Nanobody replacements against a DUF3052 domain-containing protein

The target was a DUF3052 domain-containing protein from Actinomycetes: MDDPPADADIVDRAVTADVVLSFVTAAAQVPDRIAGNADTIFPASALWILWPRKATGHVSDVDENLIRETALGLGLVDVKVAAVDDDWSGLKLVWRKENRHR

The starting nanobody, numbered sequentially along its chain: QVQLVESGGGLAQAGGSLRLSCAASGRTFSIVYYAWFRQPPGKEREFVAAGFVDRDSTYYADSVKGRFTISRDNAKNTVYLQMNSLKPEDTAVYYCAAWARSGSNPGKYKRYWGQGTQVTVSS

Structure prediction before any mutation:
Amino acid sequence: MDDPPADADIVDRAVTADVVLSFVTAAAQVPDRIAGNADTIFPASALWILWPRKATGHVSDVDENLIRETALGLGLVDVKVAAVDDDWSGLKLVWRKENRHR
Amino acid sequence: QVQLVESGGGLAQAGGSLRLSCAASGRTFSIVYYAWFRQPPGKEREFVAAGFVDRDSTYYADSVKGRFTISRDNAKNTVYLQMNSLKPEDTAVYYCAAWARSGSNPGKYKRYWGQGTQVTVSS
């Protein structure tokens, strides 16, 4: 029995580009979304993790600190936070400068 | 590859305590990130707590902050979840997870799950 391809498990497959966007609605999605896109943005591209804005009344268990701490644990760092629109907050993640080498 | 085995689940009364263990074996040197998740009956798996191999930082879901503590014994390659002030809402199958570097290329990670351990909290 064949295993499914690893990239079949990524809900929001990233486009190969300078910036990758990934929407999350649950804290449980965060580690895989960051880990799954880390290779794509190596060494100098960026990953934006987007989550529902609590300030506009959305309810989720995702917050900025979860994303930041997860990113740090996986060798990345946040460089920008933004209200992307009325419904979404975003955190921009990049590789830490010291980790950009093989 | 990495194998994870949870233990310590069982039945508790509301207000009680349990301590879960997650023993890692295999290529444990490659692990960079540990987390606990849980799946309550009839619900999706949800995040509980995270800890990092190289750092003293931890993170907790709001629903468990102040009651649960994640910790690690590096010598035993074991992660713990101390669960105090248990509530019936904490009833779930608890899963340990680890993310490990996959080879020498930066950004390639592999996720491993344990088999899960049942925690049941009665009122």

All structures and binding effects described here came from computation, and none was measured.

Candidate 1. W99F was computed to be strongly negative for binding against the baseline, the best design so far and at this point the starting nanobody. The binder's W99, in CDR3, had rested on the target's P31 and hydrogen-bonded to its D32. With phenylalanine, no reliable pose emerged. The smaller ring lacks tryptophan's NH donor, so both fit and hydrogen bonding may have suffered.

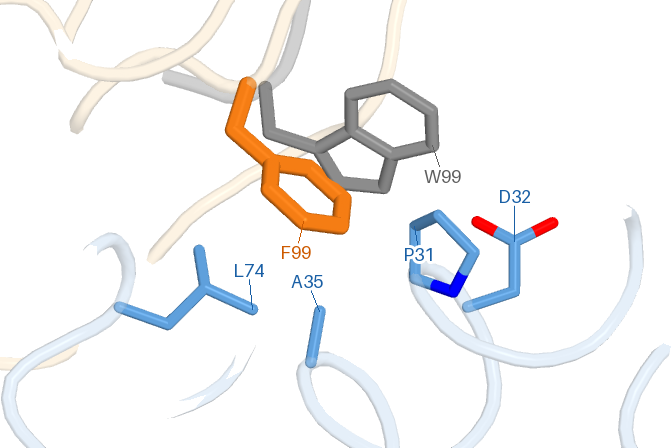
W99F overlaid on the earlier pose near target P31, D32, A35 and L74, with the old side chain gray, the new one orange and target residues blue. Each close-up shows one of several predicted models, with close polar atoms joined by dashes; the text follows the consensus of the predictions, so the two can differ.

Candidate 2. The binder bearing S57A was predicted to stick to the target less well than the baseline. Its CDR2 serine had hydrogen-bonded to the target's E69, which alanine only grazed. Losing the hydroxyl probably cost a useful partner for that carboxylate.

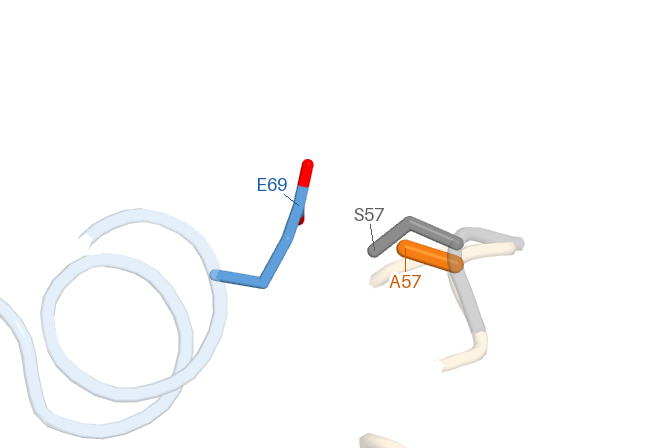
S57A beside target E69.

Candidate 3. For the Y109F variant, the modelled interface bound better. In CDR3, tyrosine had lain against the target's A35 and L74 and hydrogen-bonded to the L74 backbone. Phenylalanine gave up that bond, kept both nonpolar contacts and also reached the target's A38. This hydrophobic patch seemed to suit a plain ring, and Y109F entered the baseline.

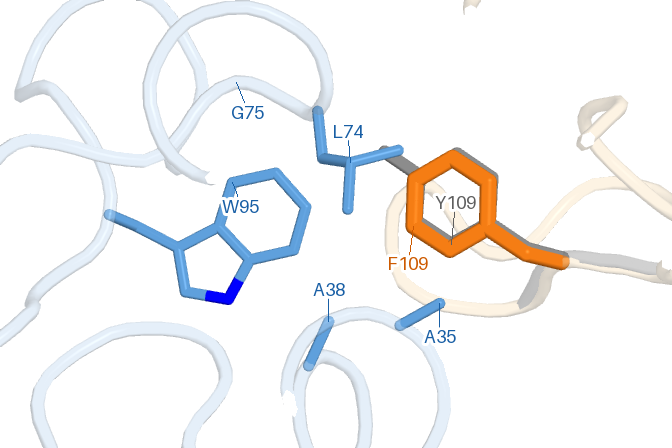
Y109F among target A35, A38, L74, G75 and W95.

Candidate 4. The short version for Y59D: binding was expected to be much worse. The CDR2 tyrosine had hydrogen-bonded to the target's D63 and pressed against D63, N65 and L66. The variant adopted a different pose, with aspartate touching the target's K80 and forming a salt bridge to its K92. Removing the ring and putting a negative charge near D63 may have made the original placement unfavorable.

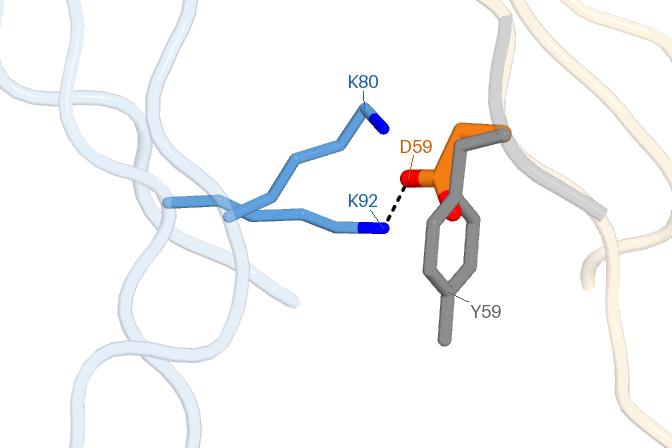
Y59D near target K80 and K92, with the old binder overlaid on the new pose.

Candidate 5. Here S57L sharply lowered predicted binding. The binder's serine had made a hydrogen bond to the target's E69, whereas the leucine variant could not be placed with confidence. Like alanine, leucine cannot make that bond, and its extra bulk might explain why it fared so badly.

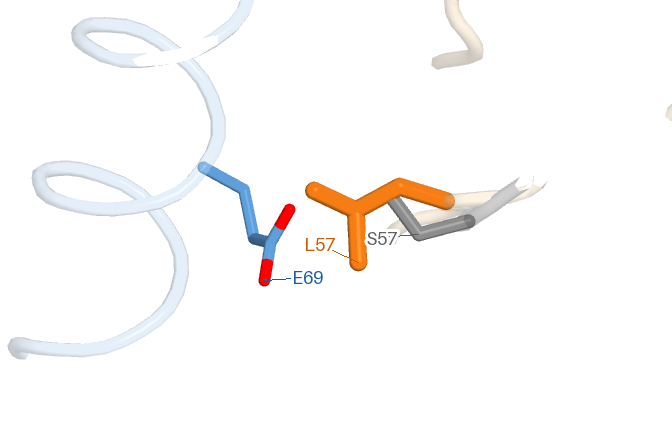
S57L overlaid on the earlier pose beside target E69.

Candidate 6. R111Y came out strongly negative for computed binding relative to the baseline. The CDR3 arginine had leaned on the target's D32 and formed a salt bridge with it. Tyrosine yielded no dependable pose, suggesting that a rigid, neutral ring was a poor substitute for a flexible cation beside this acid.

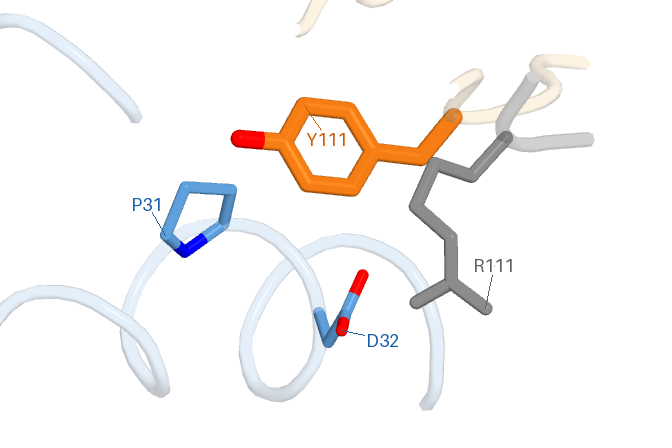
R111Y near target P31 and D32.

Candidate 7. The binder bearing Y33W was predicted to hold the target far more weakly than the baseline. Its CDR1 tyrosine had sat against the target's P31 and T70, but with tryptophan the binding arrangement was uncertain. The double ring may have been too large for that space.

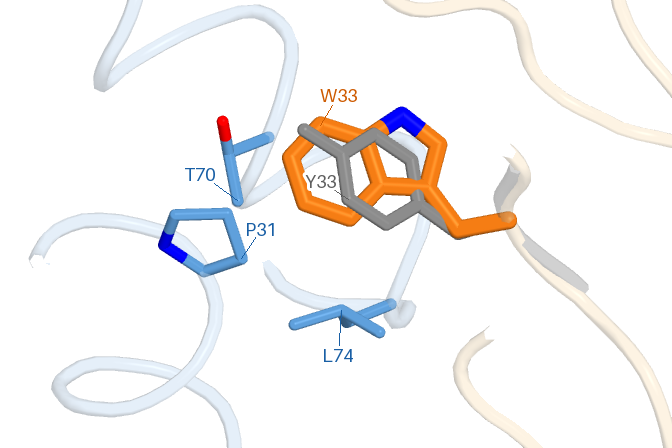
Y33W near target P31, T70 and L74.

Candidate 8. For the Y33F variant, the modelled interface bound about the same. Phenylalanine kept tyrosine's contacts with the target's P31 and T70 and added L74, while the binder's W99 settled against the target's D32. The hydroxyl appeared dispensable, but the added contacts brought no clear benefit, and the baseline kept tyrosine.

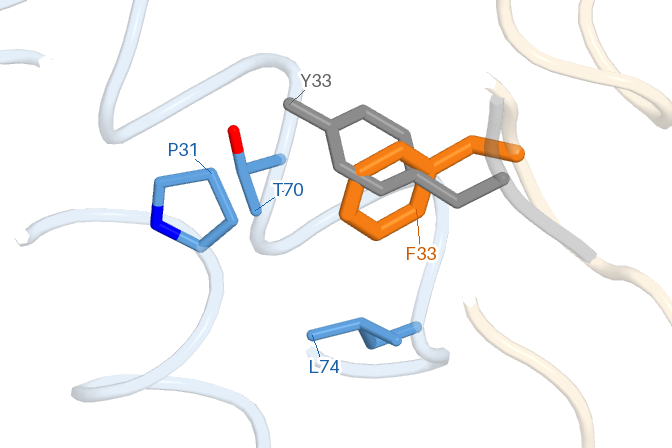
Y33F near target P31, T70 and L74.

Candidate 9. The short version for K108R: likely no change in predicted binding. The CDR3 lysine had both touched the target's D39 and formed a salt bridge with it. Arginine retained the contact without the bridge, which suggested that this ion pair contributed little. Lysine stayed.

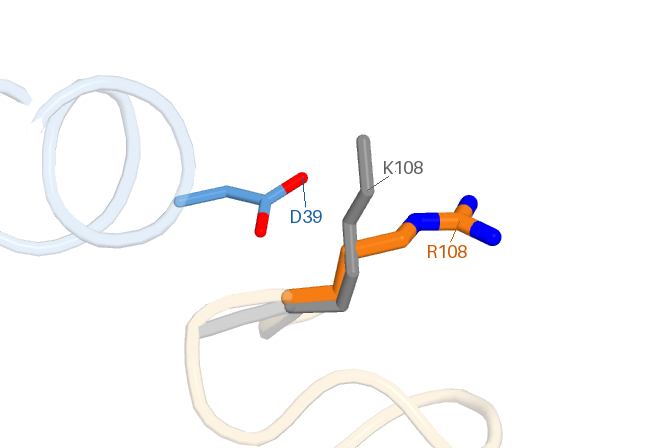
K108R beside target D39.

Candidate 10. Here F109S greatly reduced expected binding. The binder's phenylalanine had covered the target's A35, A38 and L74, and serine left no convincing pose. Taken with Y109F, this implied that the patch needed a large hydrophobic surface, which a short polar side chain could not supply.

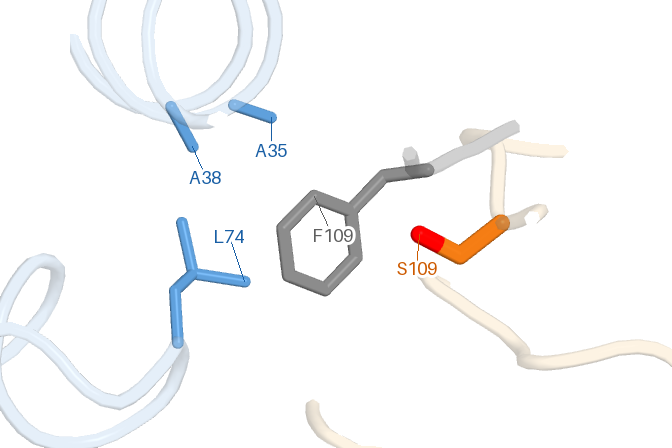
F109S overlaid on the earlier pose near target A35, A38 and L74.

Candidate 11. Against the baseline, R55V was computed to be heavily negative for binding. The CDR2 arginine had formed a salt bridge with the target's E69 and lain along its L72. Valine made no consistent contact with the target. Reach and charge were lost together, so the damage could not be assigned to either alone.

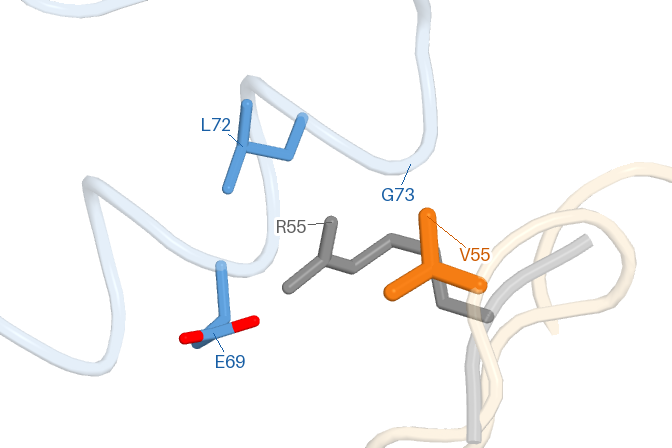
R55V near target E69, L72 and G73.

Candidate 12. The binder bearing G107H was predicted to stick better than the baseline. Glycine, in CDR3, had offered a backbone-to-backbone hydrogen bond with the target's D39. Histidine preserved it and added a ring against the target's F42 and W95. The binder's F109 also gained contact with W95, while its P106 lost F42 and its K108 lost the salt bridge to D39. The new aromatic packing apparently outweighed those losses, and G107H joined Y109F in the baseline.

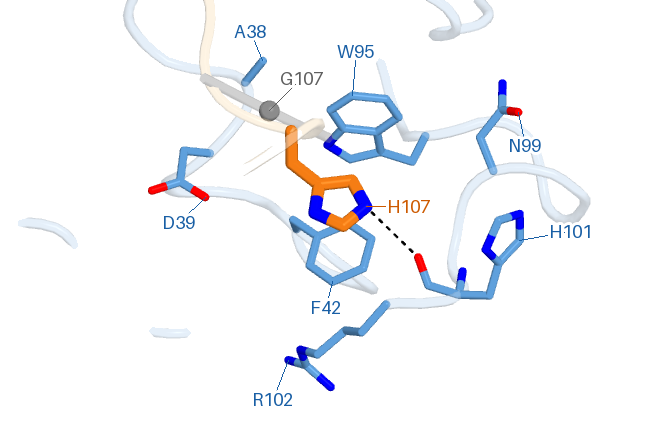
G107H among target A38, D39, F42, W95, N99, H101 and R102.

Candidate 13. For the N105R variant, the interface was predicted to bind no differently. The CDR3 asparagine's hydrogen bond to the target's D39 became a salt bridge from arginine. Charge pairing seemed to offer no advantage over a neutral bond here, and asparagine was retained.

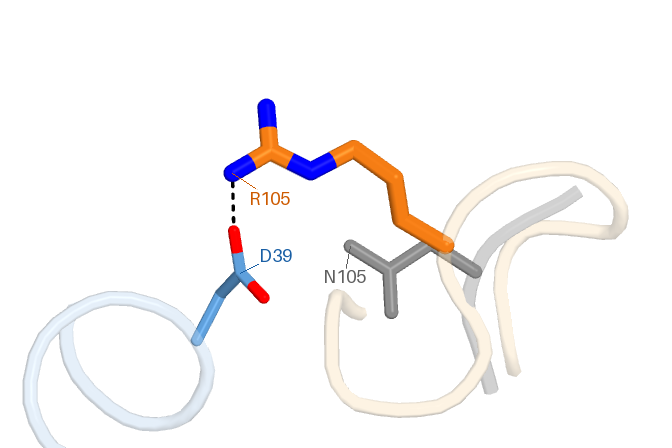
N105R beside target D39.

Candidate 14. The short version for R101K: modelled binding was essentially unchanged. The CDR3 arginine had only brushed the target's L74 and W95, and lysine made no lasting contact. There was probably little to lose in this conservative replacement, which was not carried forward.

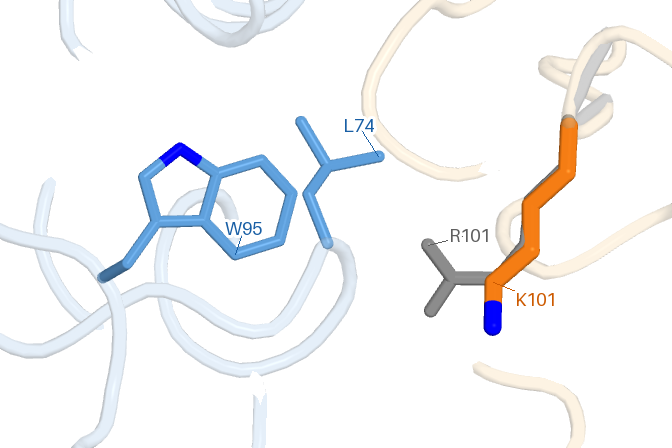
R101K near target L74 and W95.

Candidate 15. Here F52L kept predicted binding steady. The CDR2 phenylalanine had covered the target's E69, T70 and G73, while leucine lay against L72 and G73. The binder's R55 lost its salt bridge to E69 and sat close to the target's similarly charged R96. The contacts did not explain why this cost so little, though it hinted that R55 offered more than its salt bridge. The baseline kept phenylalanine.

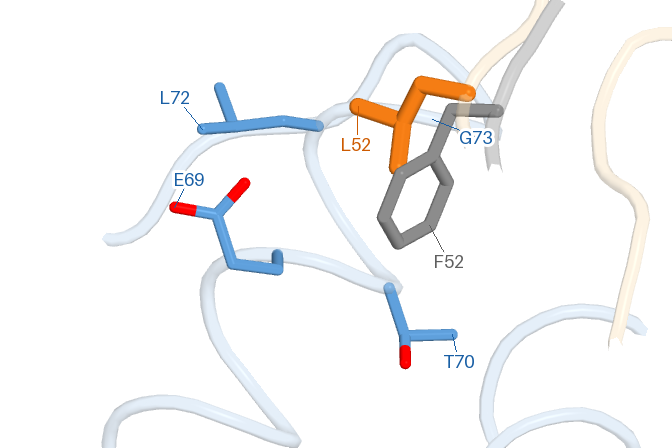
F52L near target E69, T70, L72 and G73.

Candidate 16. R111H was negative for computed binding compared with the baseline. The binder's salt bridge to the target's D32 became a hydrogen bond from histidine, and its Y33 lost a hydrogen bond to the target's T70. Histidine is shorter than arginine and mostly neutral. Together with R111Y, this pointed to a preference for a long, positive side chain.

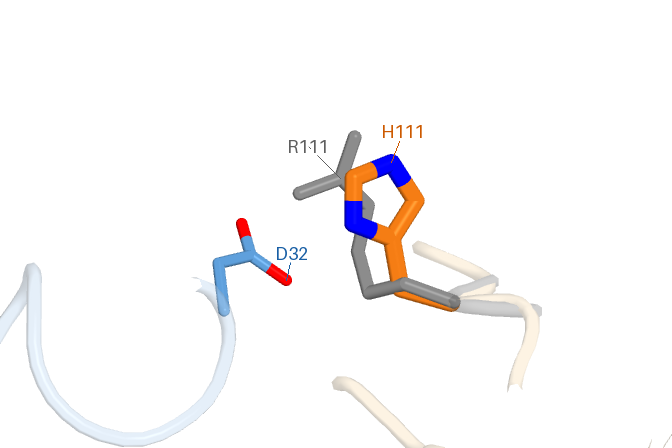
R111H beside target D32.

Candidate 17. For the Y33M variant, the modelled interface bound better. In this baseline, the binder's tyrosine had touched the target's P31 and T70 and hydrogen-bonded to T70. Methionine kept both packing contacts without the bond. No new contact accounted for the gain, but a flexible chain may have fitted more comfortably than the aromatic rings. Y33M was carried forward.

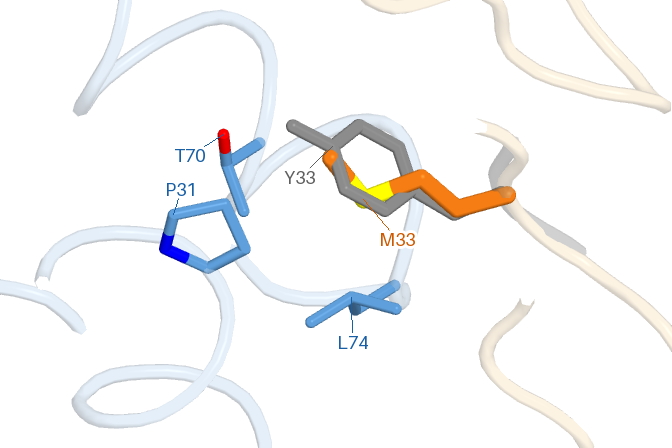
Y33M near target P31, T70 and L74.

The best design overall carried Y33M+G107H+Y109F. It had a confidently modelled interface and was predicted to bind far better than the starting nanobody.

Its sequence was: QVQLVESGGGLAQAGGSLRLSCAASGRTFSIVMYAWFRQPPGKEREFVAAGFVDRDSTYYADSVKGRFTISRDNAKNTVYLQMNSLKPEDTAVYYCAAWARSGSNPHKFKRYWGQGTQVTVSS

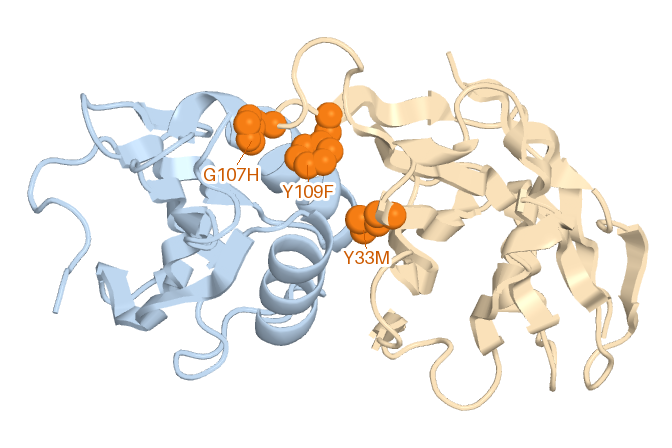
The whole final complex, with the target pale blue, the binder pale orange and side chains differing from the start as orange spheres.

For this target, the predictions favored well-fitted packing in CDR1 and CDR3. Binder position 109 did best with phenylalanine over the target's A35, A38, L74 and W95. At binder position 107, histidine reached the target's F42 and W95 and hydrogen-bonded to the backbones of its D39 and H101. Binder position 33 did best with flexible, nonpolar methionine against the target's P31 and T70. The binder's framework residues F37 and F47 added contacts around the target's A27, A28 and L66, but were never varied.

The predictions also favored keeping particular partners for the target's acids: the binder's W99 and R111 at D32, its small hydroxyl-bearing S57 and long R55 at E69, and its Y59 at D63. Binder positions 52, 101, 105 and 108 each tolerated the one replacement tried, and side-chain salt bridges to the target's D39 seemed optional. The binder changes to avoid, by these predictions, were tryptophan at 33, valine at 55, nonpolar residues at 57, an acid at 59, a smaller ring at 99, a small polar residue at 109 and neutral rings at 111.